# Nanobody mutations against ribosomal-protein-alanine N-acetyltransferase from Bacillaceae

Target, ribosomal-protein-alanine N-acetyltransferase (possibly one domain of it): MFMTERCELLAISAKDYESVLMLYVDEDVRKYLDGTVDEISFAIRFQMMLESNHYWTVRLKATNEFIGLVCLDTGHDRINTEIGYQFLPAFWGKGYAKEVIEKVIEYGFHSLNLTTIVAETPTLNERACRLLKRVGMKCEKTLKRFGSDQSMFSIQKGAWHRVNNMINR

Starting nanobody, numbered sequentially along the chain: QVQLVESGGGLVQAGGSLRLSCAASGYLFNNYTLGWYRQAPGKERELVAGITLAKGRTYYADSVKGRFTISRDNAKNTVYLQMNSLKPEDTAVYYCAAFNPRPSSMDYWGQGTQVTVSS

Here is the predicted structure of the unmutated complex.
């Protein structure tokens, strides 16, 4: 469990099924991800999250509302750890995603001793690309995956120390 | 190359059996959950069976429980769907798919193989 200014990040547990399902059946959340996910397929994904060590639900401290999911998991390149996230549309544009992603990057570098964290998003998802840039990641390349252009972002631990100056204060 | 290739479809009489195979590239086989979807004419695509990477947990649609069995052959990077006691309502195009739990990930799909069950 760890905290941001406004959010609590909790290790995913079986009780979170209904909350996390809301992300996978939301058409706006899944707009760039081949659409919503059927129930049985979601159940399989959810079980895999429970068996992982680094999937967290995100809740508001003030209201205990579920607002999103964040993870650190093996990237598509099988070399680097990738940050993944999704937030419910009601909570977009309020700085929650940036706040949470920064905290998870810090955890990855300092608690997990990672040297690099990557993120991949469809190039057409401009909101996600802007968000990744704002947390200090650089777009390293565009590549084809899943039949579409993907933008691959990265941040090194050394570069994070400079950005992290704002977070540790 | 990232690929999923299905085989084993065909025409079979009700009560019969078929085994579908999905040969996956090593990348997909070792990093993604593999599963079988089907789509009958005029219907939405539905998951039929899945098998998780880590513990090999199996999942089945209610309509196929007890009749279909999903399995993995790690030496061949292949997932099988053994379909027994086939019914006409099992007639569909069967697709192999690869997916993972990450919230920002999409799925990989094979081309599909036709299964037709005659009465």
């Amino acid at each position: 469990m760890f905290m941001t200014e406004r959010c609590e990040l909790l290790a995913i547990s079986a009780k979170d099924y209904e909350s996390v399902l809301m992300l996978y059946v939301d058409e706006d959340v899944r707009k760039y991800l081949d659409g919503t996910v059927d129930e049985i397929s979601f159940a399989i994904r959810f079980q895999m999250m429970l068996e992982s060590n680094h999937y967290w639900t995100v809740r508001l401290k003030a209201t205990n509302e579920f607002i999103g999911l964040v993870c650190l998991d093996t990237g598509h390149d099988r070399i680097n750890t990738e940050i993944g996230y999704q937030f419910l549309p009601a909570f977009w544009g309020k700085g929650y995603a940036k706040e949470v992603i920064e905290k998870v990057i810090e955890y990855g570098f300092h608690s997990l001793n990672l040297t690099t964290i990557v993120a991949e998003t469809p190039t057409l998802n401009e909101r996600a690309c802007r968000l990744l840039k704002r947390v200090g990641m650089k777009c390293e390349k565009t590549l084809k995956r899943f039949g579409s252009d993907q933008s691959m972002f990265s941040i090194q631990k050394g570069a994070w120390h400079r950005v992290n100056n704002m977070i540790n204060r | 190359q990232v690929q999923l290739v299905e085989s084993g479809g065909g025409l079979v009489q009700a009560g019969g059996s078929l085994r579908l195979s999905c040969a996956a590239s090593g990348y997909l086989f070792n990093n993604y959950t593999l599963g079988w979807y089907r789509q009958a004419p005029g219907k939405e695509r539905e998951l039929v069976a899945g098998i998780t990477l880590a513990k090999g947990r199996t999942y089945y649609a209610d309509s196929v429980k007890g009749r279909f069995t999903i399995s993995r052959d790690n030496a061949k990077n292949t997932v099988y769907l053994q379909m027994n006691s086939l019914k006409p309502e099992d007639t569909a195009v069967y697709y192999c798919a690869a997916f993972n739990p990450r919230p920002s990930s999409m799925d990989y799909w094979g081309q599909g193989t036709q299964v037709t069950v005659s009465s």

Every structure and binding effect described here is a computed prediction, and nothing has been measured in a lab.

## T33K, F99L and R102Q

The first candidate carries three mutations. In CDR1, T33 sits against the target's M48. In CDR3, F99 covers the target's I44 and R45, while R102 lies against D73 and uses its side chain to hydrogen-bond H76 and the backbone of T74.

This candidate scores level with the starting design, which remains the best design so far. K33 gains a salt bridge with the target's E51 and also reaches I44. L99 keeps I44 but lets go of R45, and Q102 gives up its hydrogen bonds and rests on C71. The new charge pair may roughly offset what is lost at 102.

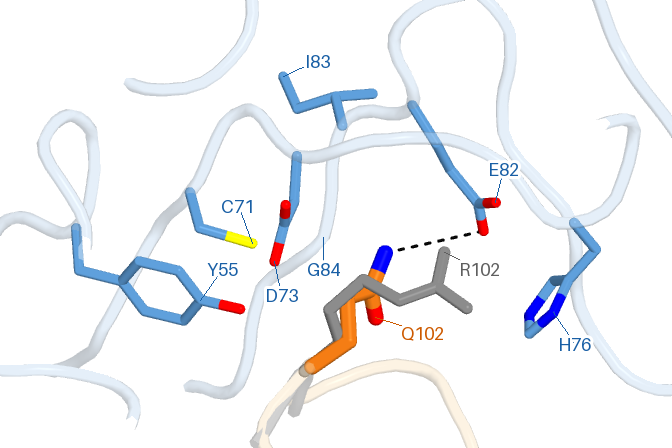
Close-up of R102Q, with the old side chain in gray, the new one in orange and target residues including C71, D73 and H76 in blue. The close-ups each come from a single predicted structure, whose polar contacts are dashed; the text follows the consensus of the predictions, so the two can differ.

## G50D, S104N and Y108I

Again starting from the original design, this candidate changes G50 in CDR2, which only grazes the target's I44. It also changes two CDR3 residues: S104, in light contact with L33, E82, G84, Y85 and E120, and Y108, which lies on F146.

Predicted affinity is essentially unchanged, so the starting design stays in place. N104 now hydrogen-bonds the target's H76 and E82, as its longer polar side chain plausibly allows. Meanwhile D50 and I108 make no lasting contact, so a gain at 104 could be hidden by the loss at 108.

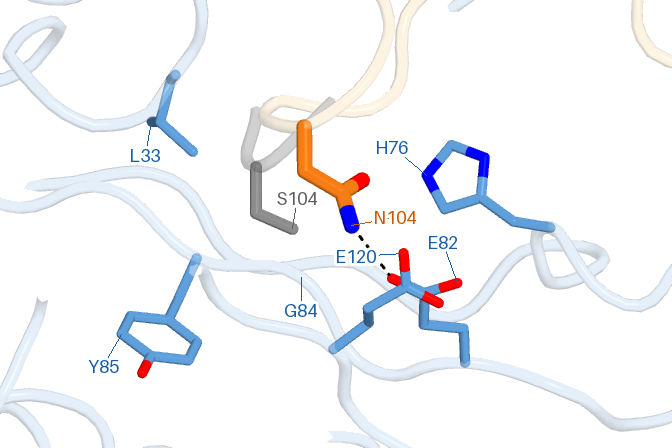
Close-up of S104N, near the target's H76, E82 and G84.

## T33Y, Y59L and P101L

Here T33, on the target's M48, becomes tyrosine. Y59 in CDR2, which touches I44 and Q47, becomes leucine. P101 in CDR3 also becomes leucine; the proline nestles among R45, M48, M49 and Y55, and its backbone hydrogen-bonds Y24.

The combination is predicted to be badly damaging, and the starting design is kept. L101 still touches the same four side chains but loses the backbone bond to Y24. Y33 adds I44, while L59 drops Q47. The missing backbone bond is one likely cost, though three mutations arrive together and none can be blamed alone.

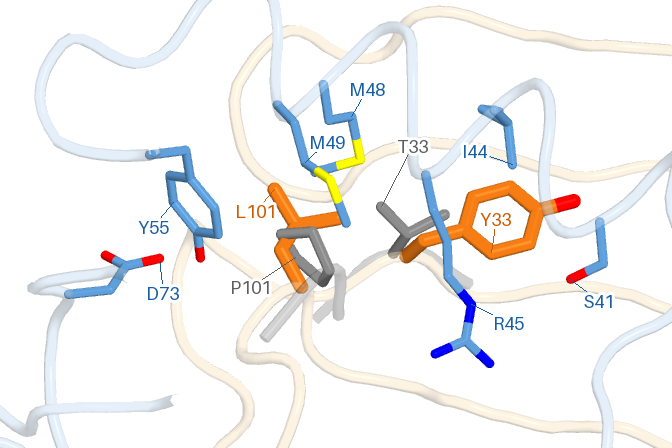
Close-up of P101L and T33Y, near the target's I44, R45, M48, M49 and Y55.

## G56N, S104N and M106R

This candidate brings S104N back, now with G56N in CDR2 and M106R in CDR3. G56 has no steady contact with the target, and S104 has only light ones. M106 rests on the target's L33, D34 and F146.

It is expected to be a stronger binder than the starting design and becomes the best design so far, so N56, N104 and R106 are carried forward. R106 keeps all three of M106's contacts, adds a salt bridge with D34 and hydrogen-bonds S148. N104 hydrogen-bonds E82, and N56 still touches nothing. A positive charge beside the target's acidic D34 is the likeliest contributor, though the trio is not separated.

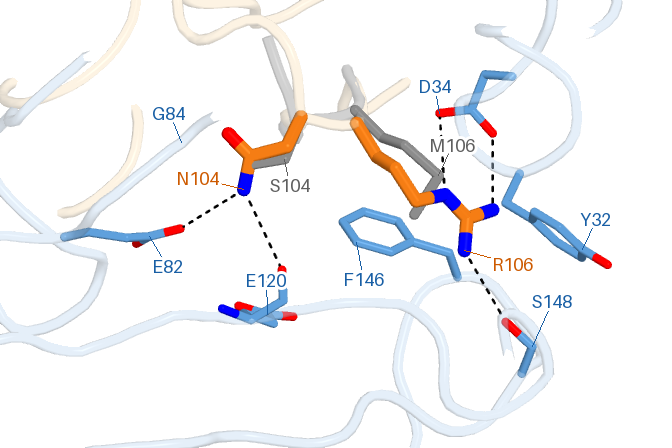
Close-up of M106R and S104N, near the target's D34, E82, F146 and S148.

## F99Y and P103F

Both mutations are in CDR3. F99 covers the target's I44 and R45. P103 fits among L69, C71, G84, Y85 and Q86.

Predicted affinity falls sharply, and the best design so far is unchanged. The model no longer settles on one way of docking, so new contacts cannot be read with any trust. Phenylalanine is much bulkier than proline, and the space around 103 may not admit it.

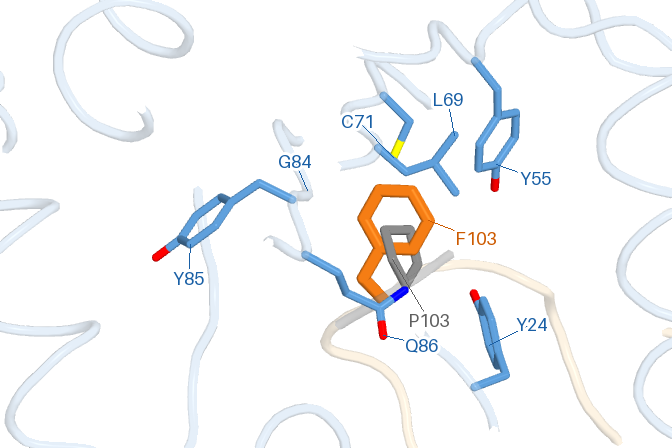
Close-up of P103F, near the target's L69, C71, G84, Y85 and Q86.

## Y59P and P103Y

Y59, which lies on the target's I44, becomes proline. P103, in its site between L69 and Q86, becomes tyrosine.

This candidate scores far below the best design so far, which stands. The predicted complex is again too uncertain to assign contacts to P59 or Y103. Size at 103 is a reasonable suspect here too, but Y59P also removes an aromatic ring from the interface, and the two effects cannot be told apart.

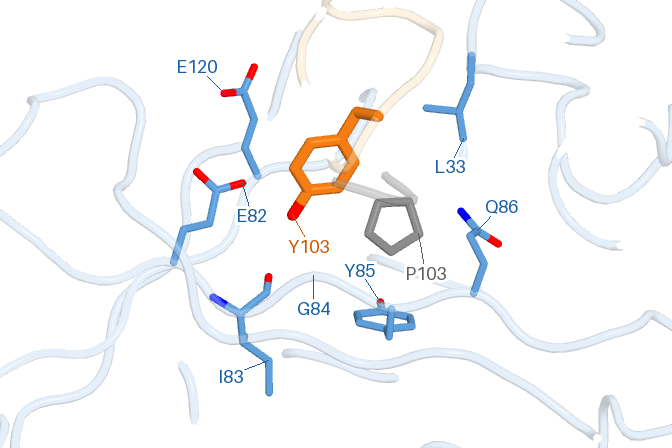
Close-up of P103Y, with the variant laid onto the earlier design's pose near the target's L33, E82, G84 and Y85.

## Y59L and P103W

The same two positions change again: Y59, on the target's I44, to leucine, and P103, among L69, C71, G84, Y85 and Q86, to tryptophan.

The pair is expected to be a much weaker binder, so neither mutation is kept. No dependable placement emerges for L59 or W103. Tryptophan is the largest side chain of all, which fits the idea that bulk is unwelcome at 103.

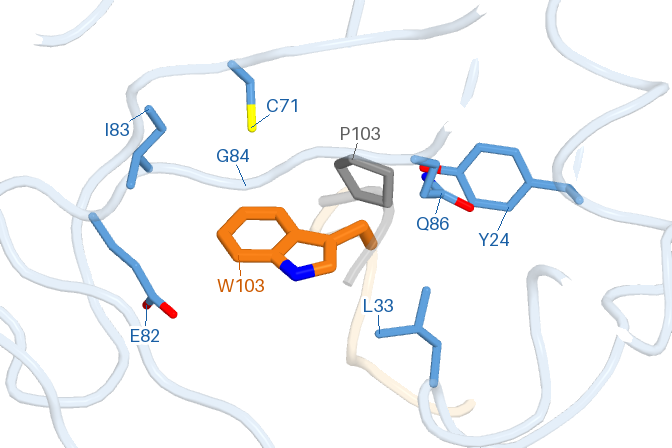
Close-up of P103W, near the target's L33, C71, G84 and Q86.

## Y32N, R57Y and P103I

Y32 in CDR1 just grazes the target's H76. R57 in CDR2 lies along Q47 and forms a salt bridge with E51. P103 keeps the surroundings described above and now becomes isoleucine.

The candidate is predicted to bind far more weakly, and the best design so far holds. Its docking is unresolved, so the new contacts remain unknown. Isoleucine is not aromatic but is still bulkier than proline. R57Y also removes a positive charge that faces E51, so the blame may be shared.

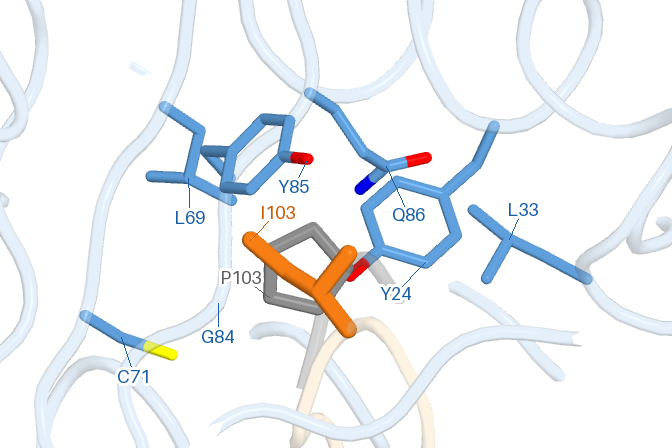
Close-up of P103I, near the target's L69, C71, G84, Y85 and Q86.

## R57W, Y59T and N100G

This time P103 is untouched. R57 pairs with the target's E51 and lies on Q47, Y59 covers I44, and N100 in CDR3 hydrogen-bonds R45 through its backbone.

Predicted affinity drops by a wide margin, and nothing is carried forward. W57 keeps Q47 but has no charge to offer E51. T59 still reaches I44 and G100 keeps its backbone bond. The lost salt bridge is the clearest change, although a smaller residue at 59 and a more flexible one at 100 could also contribute.

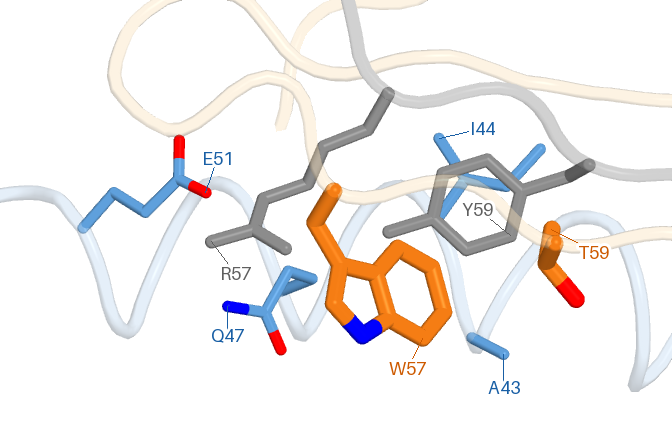
Close-up of R57W and Y59T, near the target's I44, Q47 and E51.

## Y32N and D107E

Y32N returns, with Y32 again grazing the target's H76. D107, in CDR3, forms a salt bridge with R45, and its backbone hydrogen-bonds D34.

This one is predicted to bind more weakly, by a clear but not drastic margin, and the best design so far survives. N32 loses steady contact with the target. E107 keeps both the salt bridge and the backbone bond, with its negative charge close to D34. These contacts do not clearly explain the drop.

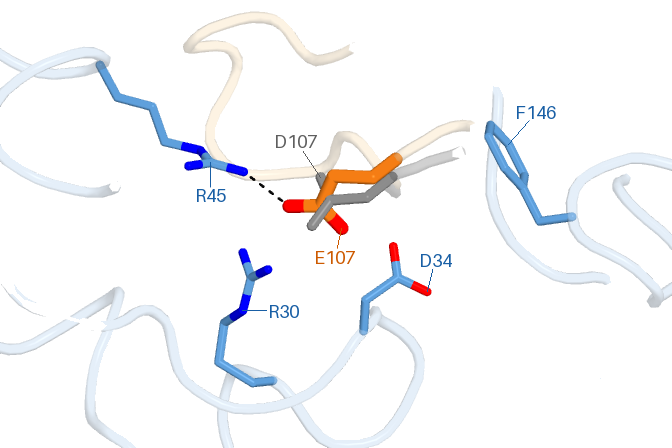
Close-up of D107E, near the target's D34, R45 and F146.

## Y27T, F99Y and R106M

Y27 in CDR1 covers the target's H76 and R78, and its side chain hydrogen-bonds the backbone of H76. F99 sits on I44 and R45. R106 has its salt bridge with D34, its hydrogen bond to S148, and contacts with L33 and F146.

The candidate is expected to be a far weaker binder, leaving the best design so far in place. Y99 keeps both of F99's contacts, but T27 merely grazes H76, and M106 retains only L33 and D34. Losing the charge pair with D34 probably hurts, with the shrunken contact at 27 as a possible partner.

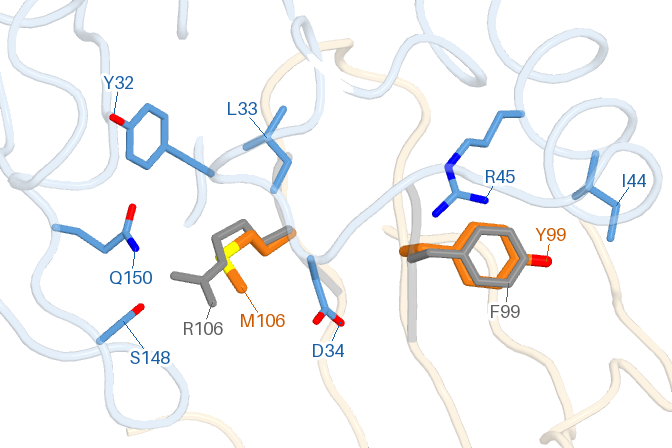
Close-up of R106M and F99Y, near the target's L33, D34, I44, R45 and S148.

## T33S, P103F and Y108F

T33 lightly touches the target's I44 and M48. P103 is in its usual site, and Y108 lies on R145 and F146. P103F is paired with new partners here, T33S and Y108F.

Again the candidate scores far below the best design so far and is set aside. The model finds no trustworthy docking for it. T33S and Y108F are each modest changes in size, so the bulk of F103 is the more likely problem, though this is not proven.

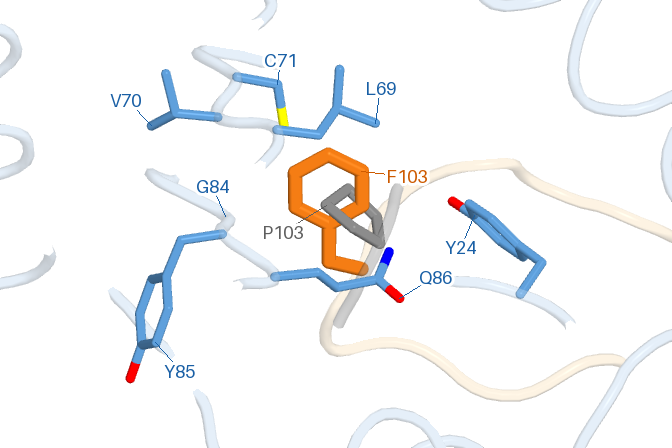
Close-up of P103F, near the target's L69, C71, G84, Y85 and Q86.

## Y32F, T52P and R102E

Y32 and T52 (CDR2) only graze the target, at H76 and I44 respectively. R102 lies on C71 and D73, and its side chain hydrogen-bonds the backbone of T74.

The set is predicted to be damaging, though not severely, and R102 stays. E102 still touches C71 and finds hydrogen bonds at Y55 and G84, but its negative charge now sits close to the target's E82. Repulsion between like charges is a plausible reason for the loss.

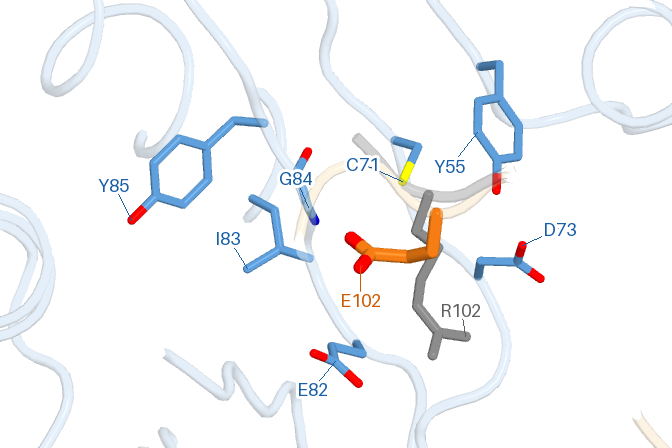
Close-up of R102E, near the target's Y55, C71, E82 and G84.

## Y27R, F99W and R102N

Y27 covers the target's H76 and R78 and bonds the backbone of H76. F99 sits on I44 and R45. R102 touches C71 and D73 and bonds the backbone of T74.

Predicted affinity rises, and all three mutations enter the best design so far. N102 rests on C71, and its backbone hydrogen-bonds Y55. W99 keeps R45 only, and R27 lies on R78 despite their like charges. Elsewhere, F29 gains contact with T74 and R78, and N31 hydrogen-bonds D73. The contacts don't settle the cause, but a small, neutral, polar residue seems to suit position 102.

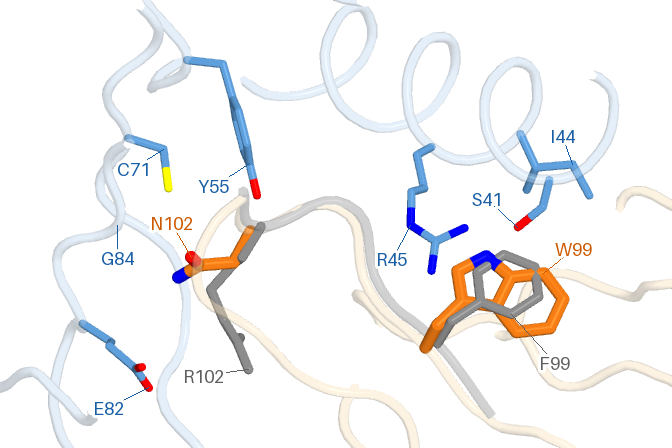
Close-up of R102N and F99W, near the target's R45, Y55, C71 and G84.

## F29S and W99F

In CDR1, F29 lies on the target's T74 and R78. In CDR3, W99 touches R45. W99F restores the residue of the starting design.

The pair is predicted to be advantageous, and both mutations are kept. F99 now touches S41, I44 and R45, S29 retains T74 and R78, and Y32 hydrogen-bonds H76. The smaller aromatic ring probably sits better against I44, though F29S may deserve some of the credit.

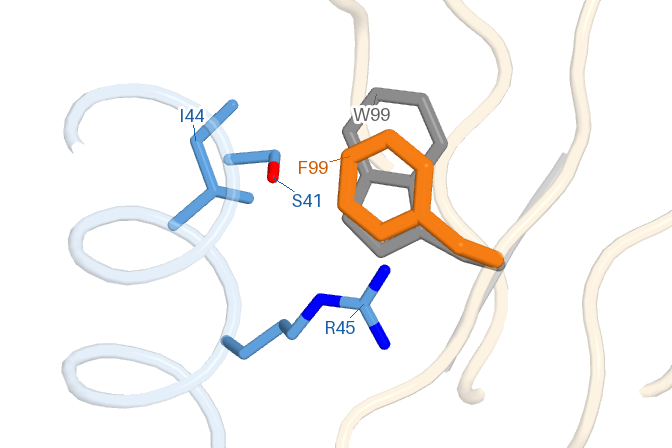
Close-up of W99F, near the target's S41, I44 and R45.

## The best design overall

This last candidate is the best overall, predicted to bind far more tightly than the starting design. It differs by Y27R, F29S, G56N, R102N, S104N and M106R.

Final nanobody: QVQLVESGGGLVQAGGSLRLSCAASGRLSNNYTLGWYRQAPGKERELVAGITLAKNRTYYADSVKGRFTISRDNAKNTVYLQMNSLKPEDTAVYYCAAFNPNPNSRDYWGQGTQVTVSS

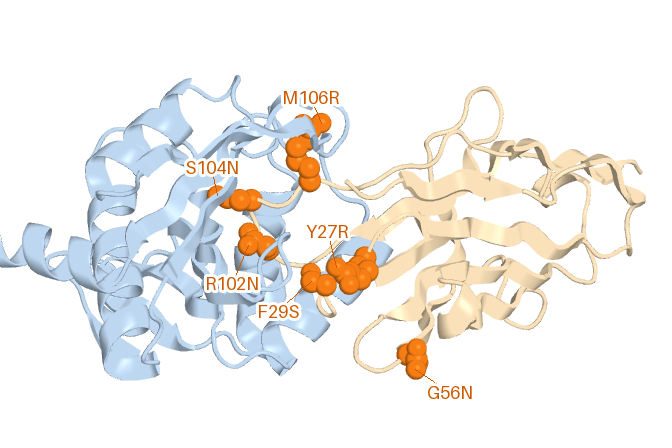
The whole final complex, with the target in pale blue, the nanobody in pale orange and the side chains that differ from the start as orange spheres.

## What this target wants from a binder

The predictions favor a compact CDR3 core. Keep proline at 103, among the target's L69, G84, Y85 and Q86: all four bulkier replacements appear only in far weaker candidates, always with other mutations. P101 also looks worth keeping, on the thinner evidence of one mixed candidate.

Around that core, charge should match the target. Position 106 favors arginine, facing D34, and 57 favors arginine, facing E51. D107 pairs with R45, and glutamate is no improvement there. At 102, small and neutral asparagine looks best, glutamine is tolerated in a mixed candidate, and glutamate near E82 is best avoided. N104 suits the polar edge near E82 and Y85.

Position 99 wants a hydrophobic side chain against I44, with phenylalanine the leading choice; tyrosine appears only in poor company, so its own effect is unclear. Y59 also covers I44, and every replacement tried there falls in a far weaker mixed candidate. In CDR1, arginine at 27 and serine at 29 are compatible with the best prediction, but their separate contributions remain unknown.